# Nanobody design against a Mycoplasmopsis cynos methyltransferase domain-containing protein

Target sequence: MPEIKDLLLEKRRYGLKETITLNEIKLLKNHAPVQKIIGYIEMQDVIIDVSKNVLIPRYETEELIIKILSDHTKSKNLKVLDLCAGSGFIGLALKKHRPNWDVFLVDISPEAIEECNINAKKII

Starting nanobody, numbered sequentially along the chain: QVQLQESGGGLVQPGGSLRLSCAASGTDSNLLDMGWYRQAPGKERELVASITSENLKIYAESVEGRFTISRDNVKNTLYLQMNSLKPEDTAMYYCRDEIRDSWGQGTQVTVSS

Modelled complex:
């Protein structure tokens, strides 16, 4: 269960002002993960906005990206469909590492598509 | 300052096609990250498709495979090719410059039997 100290530590990690608002206290009491309170997480050399109603990327997803990149080191123009993209992490990390790949992000959730758009502006 | 003007909307039967255009003009109007949004009566405006300057494409699942976003940087024009149109695609469609946060006036698409 996240506590105030966990949120302050995460804010320090990202160089944010180490203060806590009343809304943040409310979110902690409702068991919000600190990553959702901060609104982003850093993985695979990208910073991913997770403030919308999307899943926070997991370490298993990072392992998948590493394997895709290692298995396709010689592919210059791979087409990649990230179906159920969520935050867009998979497709955006791949596009960041392989700029010439043709990457498509798709999701049924309007909030996820907005998150993808936000993250694409920041990463690509 | 960038100005965006949409065109190409209209009335079409289900299964038909339309191509929307969004012409960008003004100083510093080069296309960067661009998007198409739509708003049906009584609904919130939603992202339909977007494209980054590096050619990454984002689609709502409801339009994937039927709509294609593209651009012509020489003509400074964004496109949305809409195929296999359905009544639920009926909406006002808006072009947005995602970097400059500029919107067009919209073009109406109506899909009706």
């Amino acid at each position: 269960m996240p506590e105030i100290k966990d949120l302050l530590l995460e804010k320090r990690r990202y160089g944010l002002k180490e203060t806590i608002t009343l809304n943040e206290i409310k979110l902690l009491k409702n068991h919000a993960p600190v990553q959702k309170i901060i609104g982003y997480i850093e993985m695979q050399d990208v910073i991913i906005d997770v403030s919308k109603n999307v899943l926070i990327p997991r370490y298993e997803t990072e392992e998948l990206i590493i394997k895709i990149l290692s298995d396709h080191t010689k592919s210059k123009n791979l087409k990649v469909l990230d179906l159920c993209a969520g935050s867009g992490f998979i497709g955006l990390a791949l596009k960041k590492h392989r700029p010439n790949w043709d990457v498509f992000l798709v999701d049924i959730s309007p909030e996820a598509i907005e998150e993808c758009n936000i993250n694409a502006k920041k990463i690509i | 300052q960038v100005q965006l003007q949409e065109s190409g909307g209209g009335l079409v039967q289900p299964g038909g096609s339309l191509r929307l255009s969004c012409a960008a003009s003004g100083t510093d109007s080069n296309l960067l990250d661009m998007g198409w949004y739509r708003q049906a009566p009584g609904k919130e405006r939603e992202l339909v498709a977007s494209i980054t300057s590096e050619n990454l494409k984002i689609y709502a699942e409801s339009v994937e495979g039927r709509f294609t976003i593209s651009r012509d940087n020489v003509k400074n024009t964004l496109y949305l090719q809409m195929n296999s149109l359905k009544p639920e695609d009926t909406a006002m469609y808006y072009c947005r410059d995602e970097i400059r946060d500029s919107w067009g006036q919209g073009t109406q698409v109506t899909v009706s039997s």

Every structure and outcome here is a computed prediction, not a laboratory measurement.

## CDR2 and the target surface around Lys95

Step 1 combines E54Q, L56F and R96K, which appear highly detrimental to predicted binding. In the baseline, binder Glu54 makes a backbone hydrogen bond with target Lys95, and binder Leu56 nestles against target Leu92, Lys95, Val103 and Leu105. Arg96, in CDR3, lies near the similarly charged target Lys121. The variant cannot be placed reliably. A rigid ring may fit poorly in leucine's space, but no mutation is tested alone.

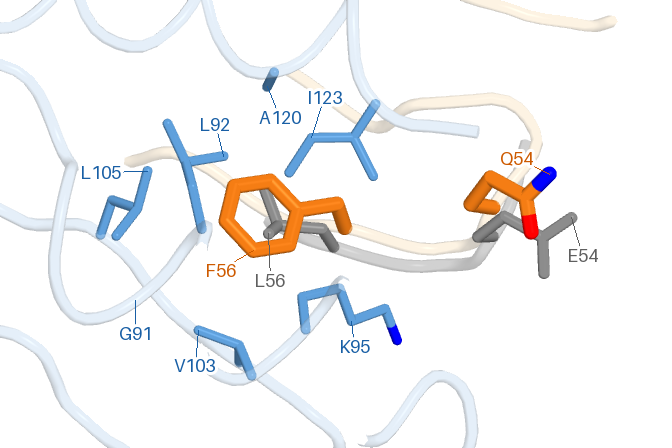
L56F and E54Q near target Leu92, Lys95, Val103 and Leu105, with old side chains gray, new ones orange and target residues blue. Throughout, dashed lines are the polar contacts of just the one model drawn; the text counts only contacts that most of the models share.

Step 2 tries D33G, E54Q and L56W, and predicted binding is down. Asp33, in CDR1, only grazes target Lys121, so glycine removes little direct contact. Tryptophan puts a still larger ring at binder position 56. No dependable pose emerges, and either crowding or the recurring E54Q could be responsible.

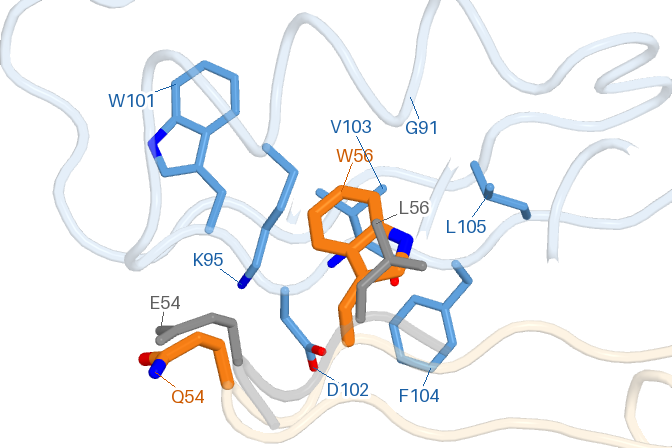
L56W and E54Q laid onto the earlier pose, near target Lys95, Val103 and Leu105.

In step 3, T52A, E54D and L56T place the design far below the baseline in predicted binding. Binder Thr52 and Glu54 both lean on target Ile124, and all three replacements are shorter. Threonine also brings a hydroxyl into leucine's largely nonpolar surroundings. Lost packing is a plausible cause, though the variant's position is too uncertain to confirm it.

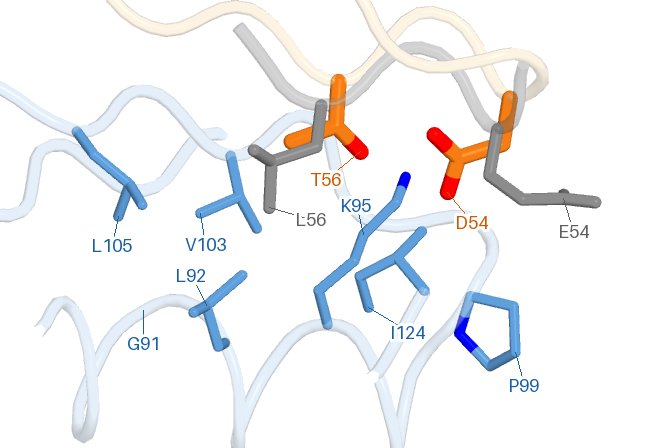
L56T and E54D laid onto the earlier pose, near target Leu92, Lys95 and Ile124.

## Charges near target Lys121 and Asp102

Step 4 introduces N55D and E98K, which reduce predicted binding. In the baseline, CDR3's Glu98 forms a salt bridge with target Lys121 and a hydrogen bond with target Asn117, while CDR2's Asn55 brushes target Asp102 and Val103. The variant has no trustworthy pose. Each mutation could set like charges side by side, so repulsion is a reasonable suspicion.

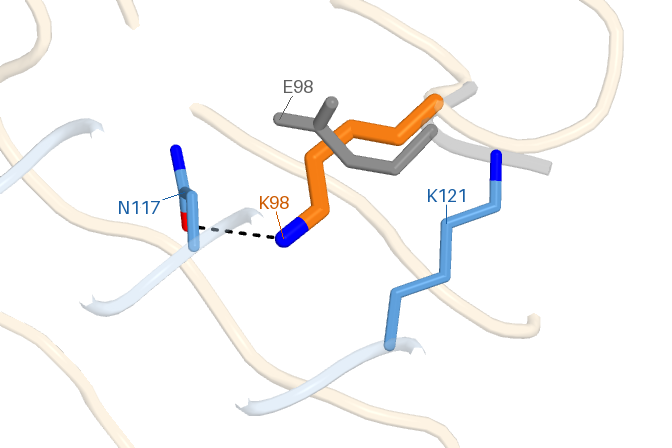
E98K beside target Asn117 and Lys121.

## The paired strands and their neighbours

Step 5 makes D33L and Y59F, and the binder is expected to stick about as tightly as before. It does so, however, in a different pose. Binder Tyr59 originally rests on target Phe104 and pairs its backbone with target Leu105. Phe59 instead pairs with target Lys79, and binder Leu33 meets target Ile68. This tie therefore says little about how either mutation suits the original site, and neither is kept.

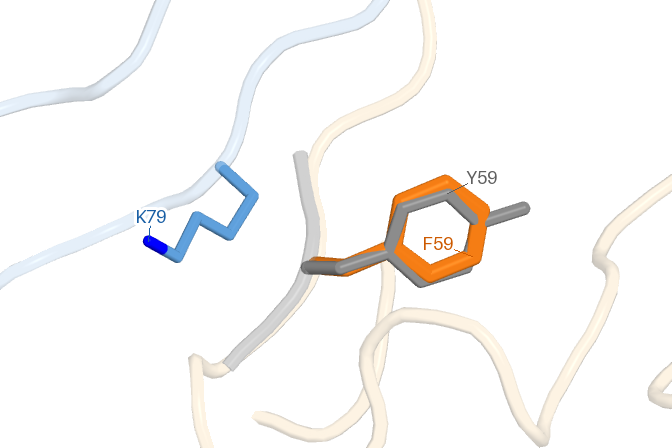
Y59F near target Lys79, with the old binder laid onto the new pose.

Step 6, with S50D, I58R and Y59K, is likely a major setback for predicted binding. In CDR2, Ser50 hydrogen-bonds to target Asn117, Ile58 fits against target Leu105, Ile113, Cys116 and Asn117, and Tyr59 covers target Phe104. All three become charged, and no reliable complex results. Burying charge costs favorable interactions with water, which may explain the loss.

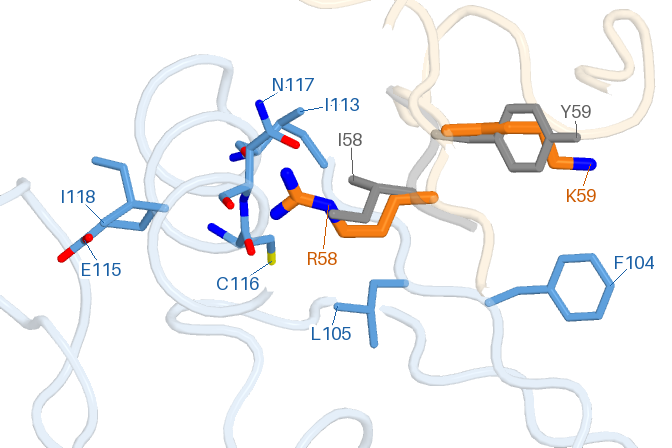
I58R and Y59K laid onto the earlier pose, near target Phe104, Leu105, Ile113 and Cys116.

In step 7, D33T, L56F and Y59W appear strongly detrimental in the prediction. Threonine replaces the binder's lightly engaged Asp33, while bulkier side chains face target Leu92 and Phe104. The pose is again unresolved. Each variant so far with a ring at binder position 56 has fared poorly, suggesting limited room, although other mutations always accompany it.

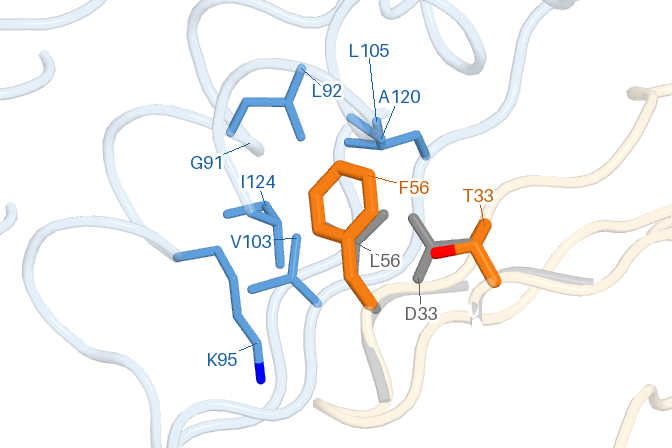
L56F and D33T laid onto the earlier pose, with target Leu92, Lys95, Leu105 and Ala120.

## The target helix from Asn117 onward

Step 8 pairs T52I with R96D, and predicted binding is sharply down. Isoleucine might be expected to improve on binder Thr52's contact with target Ile124, and aspartate to attract the target Lys121 that binder Arg96 repels. Yet the variant finds no convincing placement. The baseline contacts do not explain this result.

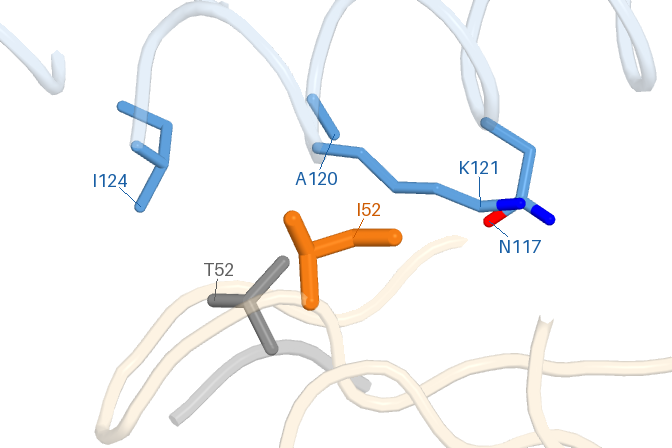
T52I laid onto the earlier pose, near target Ala120, Lys121 and Ile124.

In step 9, D33Q and L56I place the design above the baseline in predicted binding. Where binder Asp33 hardly reached target Lys121, Gln33 lies against it and hydrogen-bonds to the backbone of Lys121 and Asn117, as well as to the Asn117 side chain. Glutamine is longer, and its amide can both donate and accept hydrogen bonds.

Binder Ile56 keeps leucine's contacts with target Lys95, Val103 and Leu105 but loses Leu92. Binder Glu54 leaves target Ile124, and binder Arg96 no longer crowds target Lys121. The glutamine network is an attractive explanation, though not an isolated one. Both mutations enter the baseline.

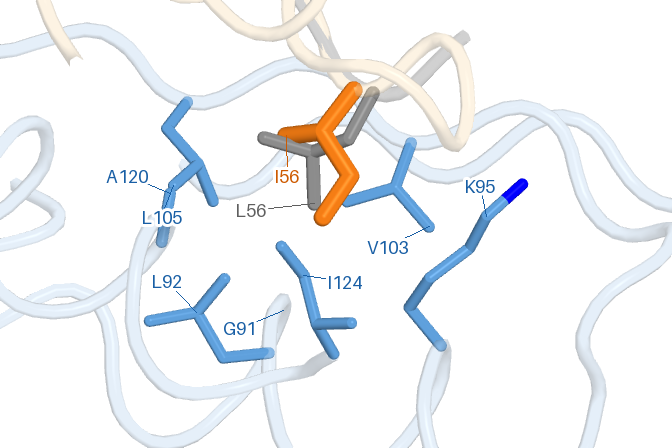
L56I among target Leu92, Lys95, Val103 and Leu105.

Step 10 applies N30S, Q33D and I56L, which reduce predicted binding. Position 30, in CDR1, makes no lasting target contact with either side chain, and the other mutations undo step 9. The glutamine hydrogen bonds vanish, and binder Arg96 again approaches target Lys121. Binder Leu56 regains target Leu92, Glu54 regains target Ile124 and Tyr37 bonds to target Asn117, but these apparently do not compensate. Gln33 and Ile56 stay.

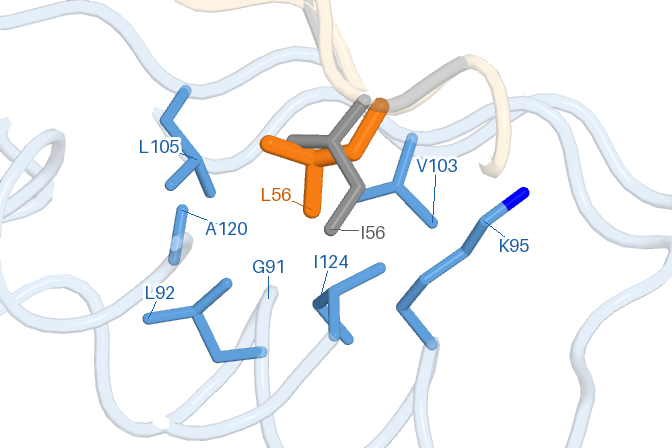
I56L among target Leu92, Lys95, Val103 and Leu105.

## CDR1 and the CDR2 turn

With S29V and L32I in step 11, the binder is predicted to hold on much as before. Neither CDR1 position touches the target consistently, before or after, which probably explains the indifference. The baseline is unchanged.

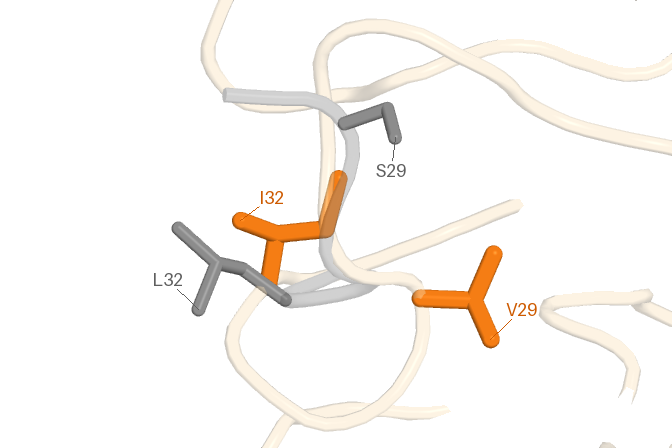
S29V and L32I, with the old binder laid onto the new pose and no target residue close enough to draw.

Step 12, E54D with I56M, is likely a wash for predicted binding. Binder Asp54 preserves the backbone hydrogen bond with target Lys95 and also packs against it. Binder Met56 keeps isoleucine's partners and reaches target Leu92. A flexible nonpolar chain thus seems acceptable here, and E54D is not always harmful, despite step 3. Neither mutation is retained.

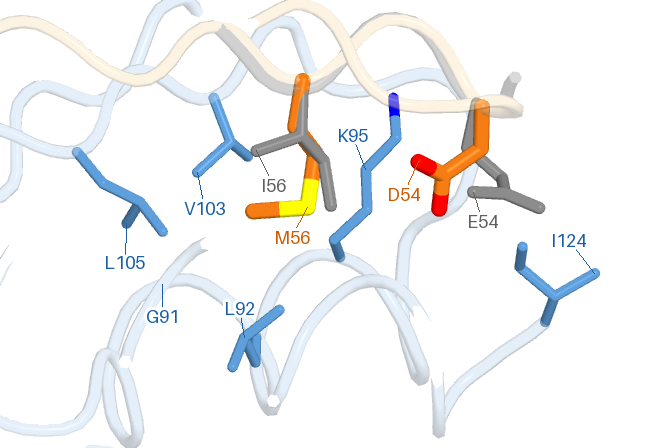
I56M and E54D near target Leu92, Lys95, Val103 and Leu105.

In step 13, T52Y, E54M and Y59R appear very detrimental to modelled binding. Binder Thr52, now just skimming target Ala120, becomes a large ring. Methionine replaces the polar residue beside target Lys95, and arginine replaces the ring lying on target Phe104. No clear pose survives. As in step 6, a positive charge at binder position 59 accompanies a large loss, but it may not be the cause.

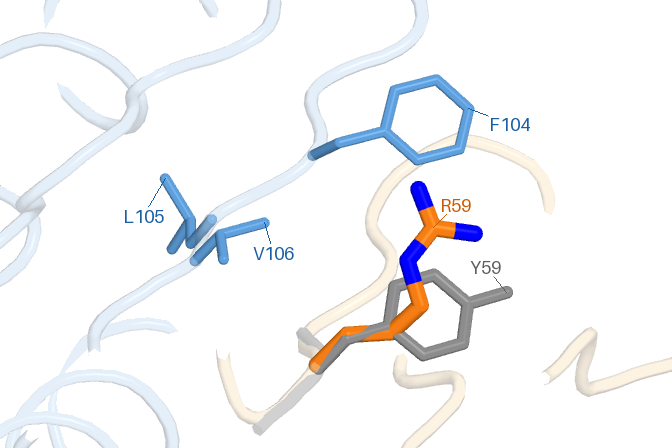
Y59R beside target Phe104, Leu105 and Val106.

Step 14 tests S50T and S53T, and predicted binding is flat. Binder Thr50 keeps a hydroxyl and the hydrogen bond to target Asn117, while binder Thr53 gains a contact with target Ile124 that serine lacked. Meanwhile, binder Gln33 loses its bond to the target's Lys121 backbone, and binder Ile58 slips off target Asn117. Gains and losses may cancel, and both serines remain.

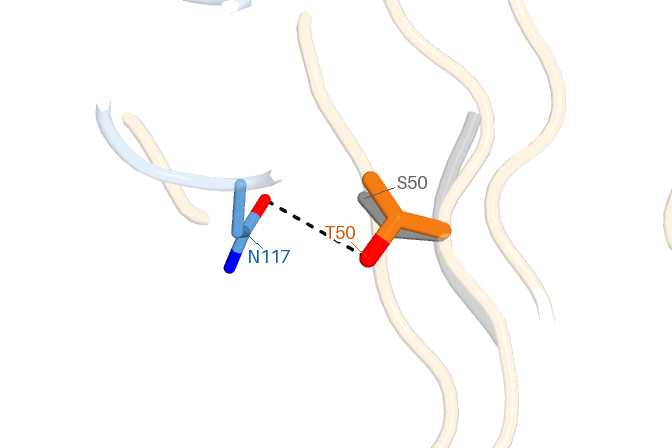
S50T beside target Asn117.

## CDR2 together with CDR3

In step 15, E54F, I56W and E98W put predicted binding far below the baseline. Large rings replace binder Glu54 beside target Lys95, Ile56 against target Val103 and Leu105, and Glu98, which hydrogen-bonds to target Asn117 and Lys121. The variant cannot be positioned with confidence. Crowding and lost polar contacts are both plausible.

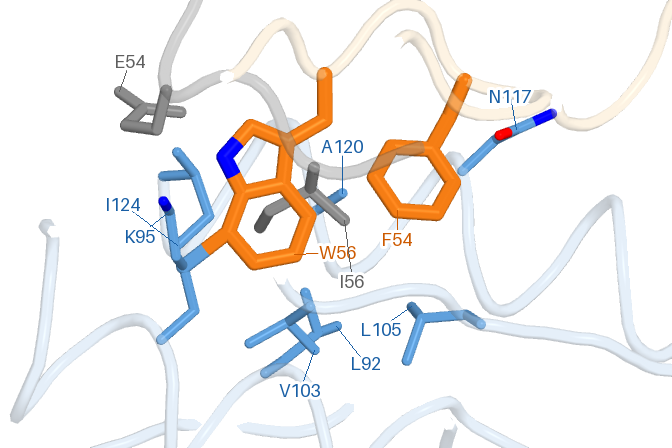
I56W and E54F near target Leu92, Lys95, Val103 and Leu105.

Step 16 brings E54Q, K57F and I99D, which boost predicted binding. Binder Gln54 keeps the backbone hydrogen bond with target Lys95, so E54Q alone is unlikely to explain steps 1 and 2. Binder Phe57 gives up lysine's salt bridge with target Asp102, packs against Asp102 and Phe104, and preserves the backbone pairing with target Val103 and Leu105. In CDR3, Asp99 only grazes the target Lys121 that isoleucine rested on.

Binder Asn55 now hydrogen-bonds to target Asp102 and pairs its backbone with Val103, and binder Tyr37 regains target Asn117. Aromatic packing and longer strand pairing may outweigh the lost salt bridge, but the credit belongs to the set. All three mutations are kept.

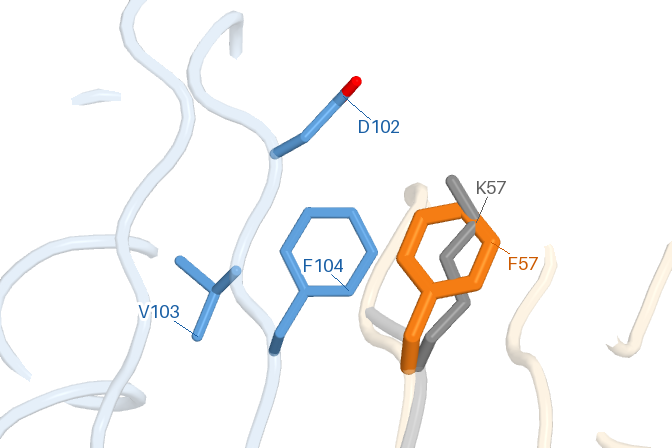
K57F beside target Asp102, Val103 and Phe104.

## The complete interface

The step 16 design is the best overall, carrying D33Q, E54Q, L56I, K57F and I99D. Its predicted binding is far better than the starting design's, with moderate confidence in the interface.

Final sequence: QVQLQESGGGLVQPGGSLRLSCAASGTDSNLLQMGWYRQAPGKERELVASITSQNIFIYAESVEGRFTISRDNVKNTLYLQMNSLKPEDTAMYYCRDEDRDSWGQGTQVTVSS

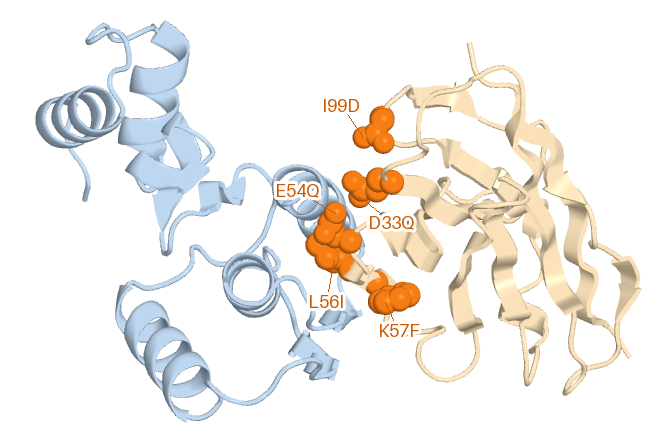
The whole final complex, with the target pale blue, the binder pale orange and side chains that differ from the start as orange spheres.

The predictions favor a binder that pairs its backbone with the target strand, using positions 55, 57, 59 and 61 against target Val103, Leu105 and Asp107. Aliphatic side chains at binder positions 56 and 58, helped by framework Leu47, cover the nonpolar surface around target Leu92, Leu105 and Ile113. A ring suits position 57 beside target Phe104, while tyrosine at 59 is the only residue seen to keep the original pose.

On the target helix, the predictions favor hydrogen-bonding partners for Asn117 and Lys121: binder Gln33, Tyr37, Glu98 and a small hydroxyl at position 50. Threonine remains the safest choice at binder position 52, and position 54 accepts glutamate, aspartate or glutamine.

They disfavor variants with rings or threonine at binder position 56, charges at 50, 58 or 59, and lysine or tryptophan at 98. Since these mutations always come in combinations, they are cautions rather than individually established effects.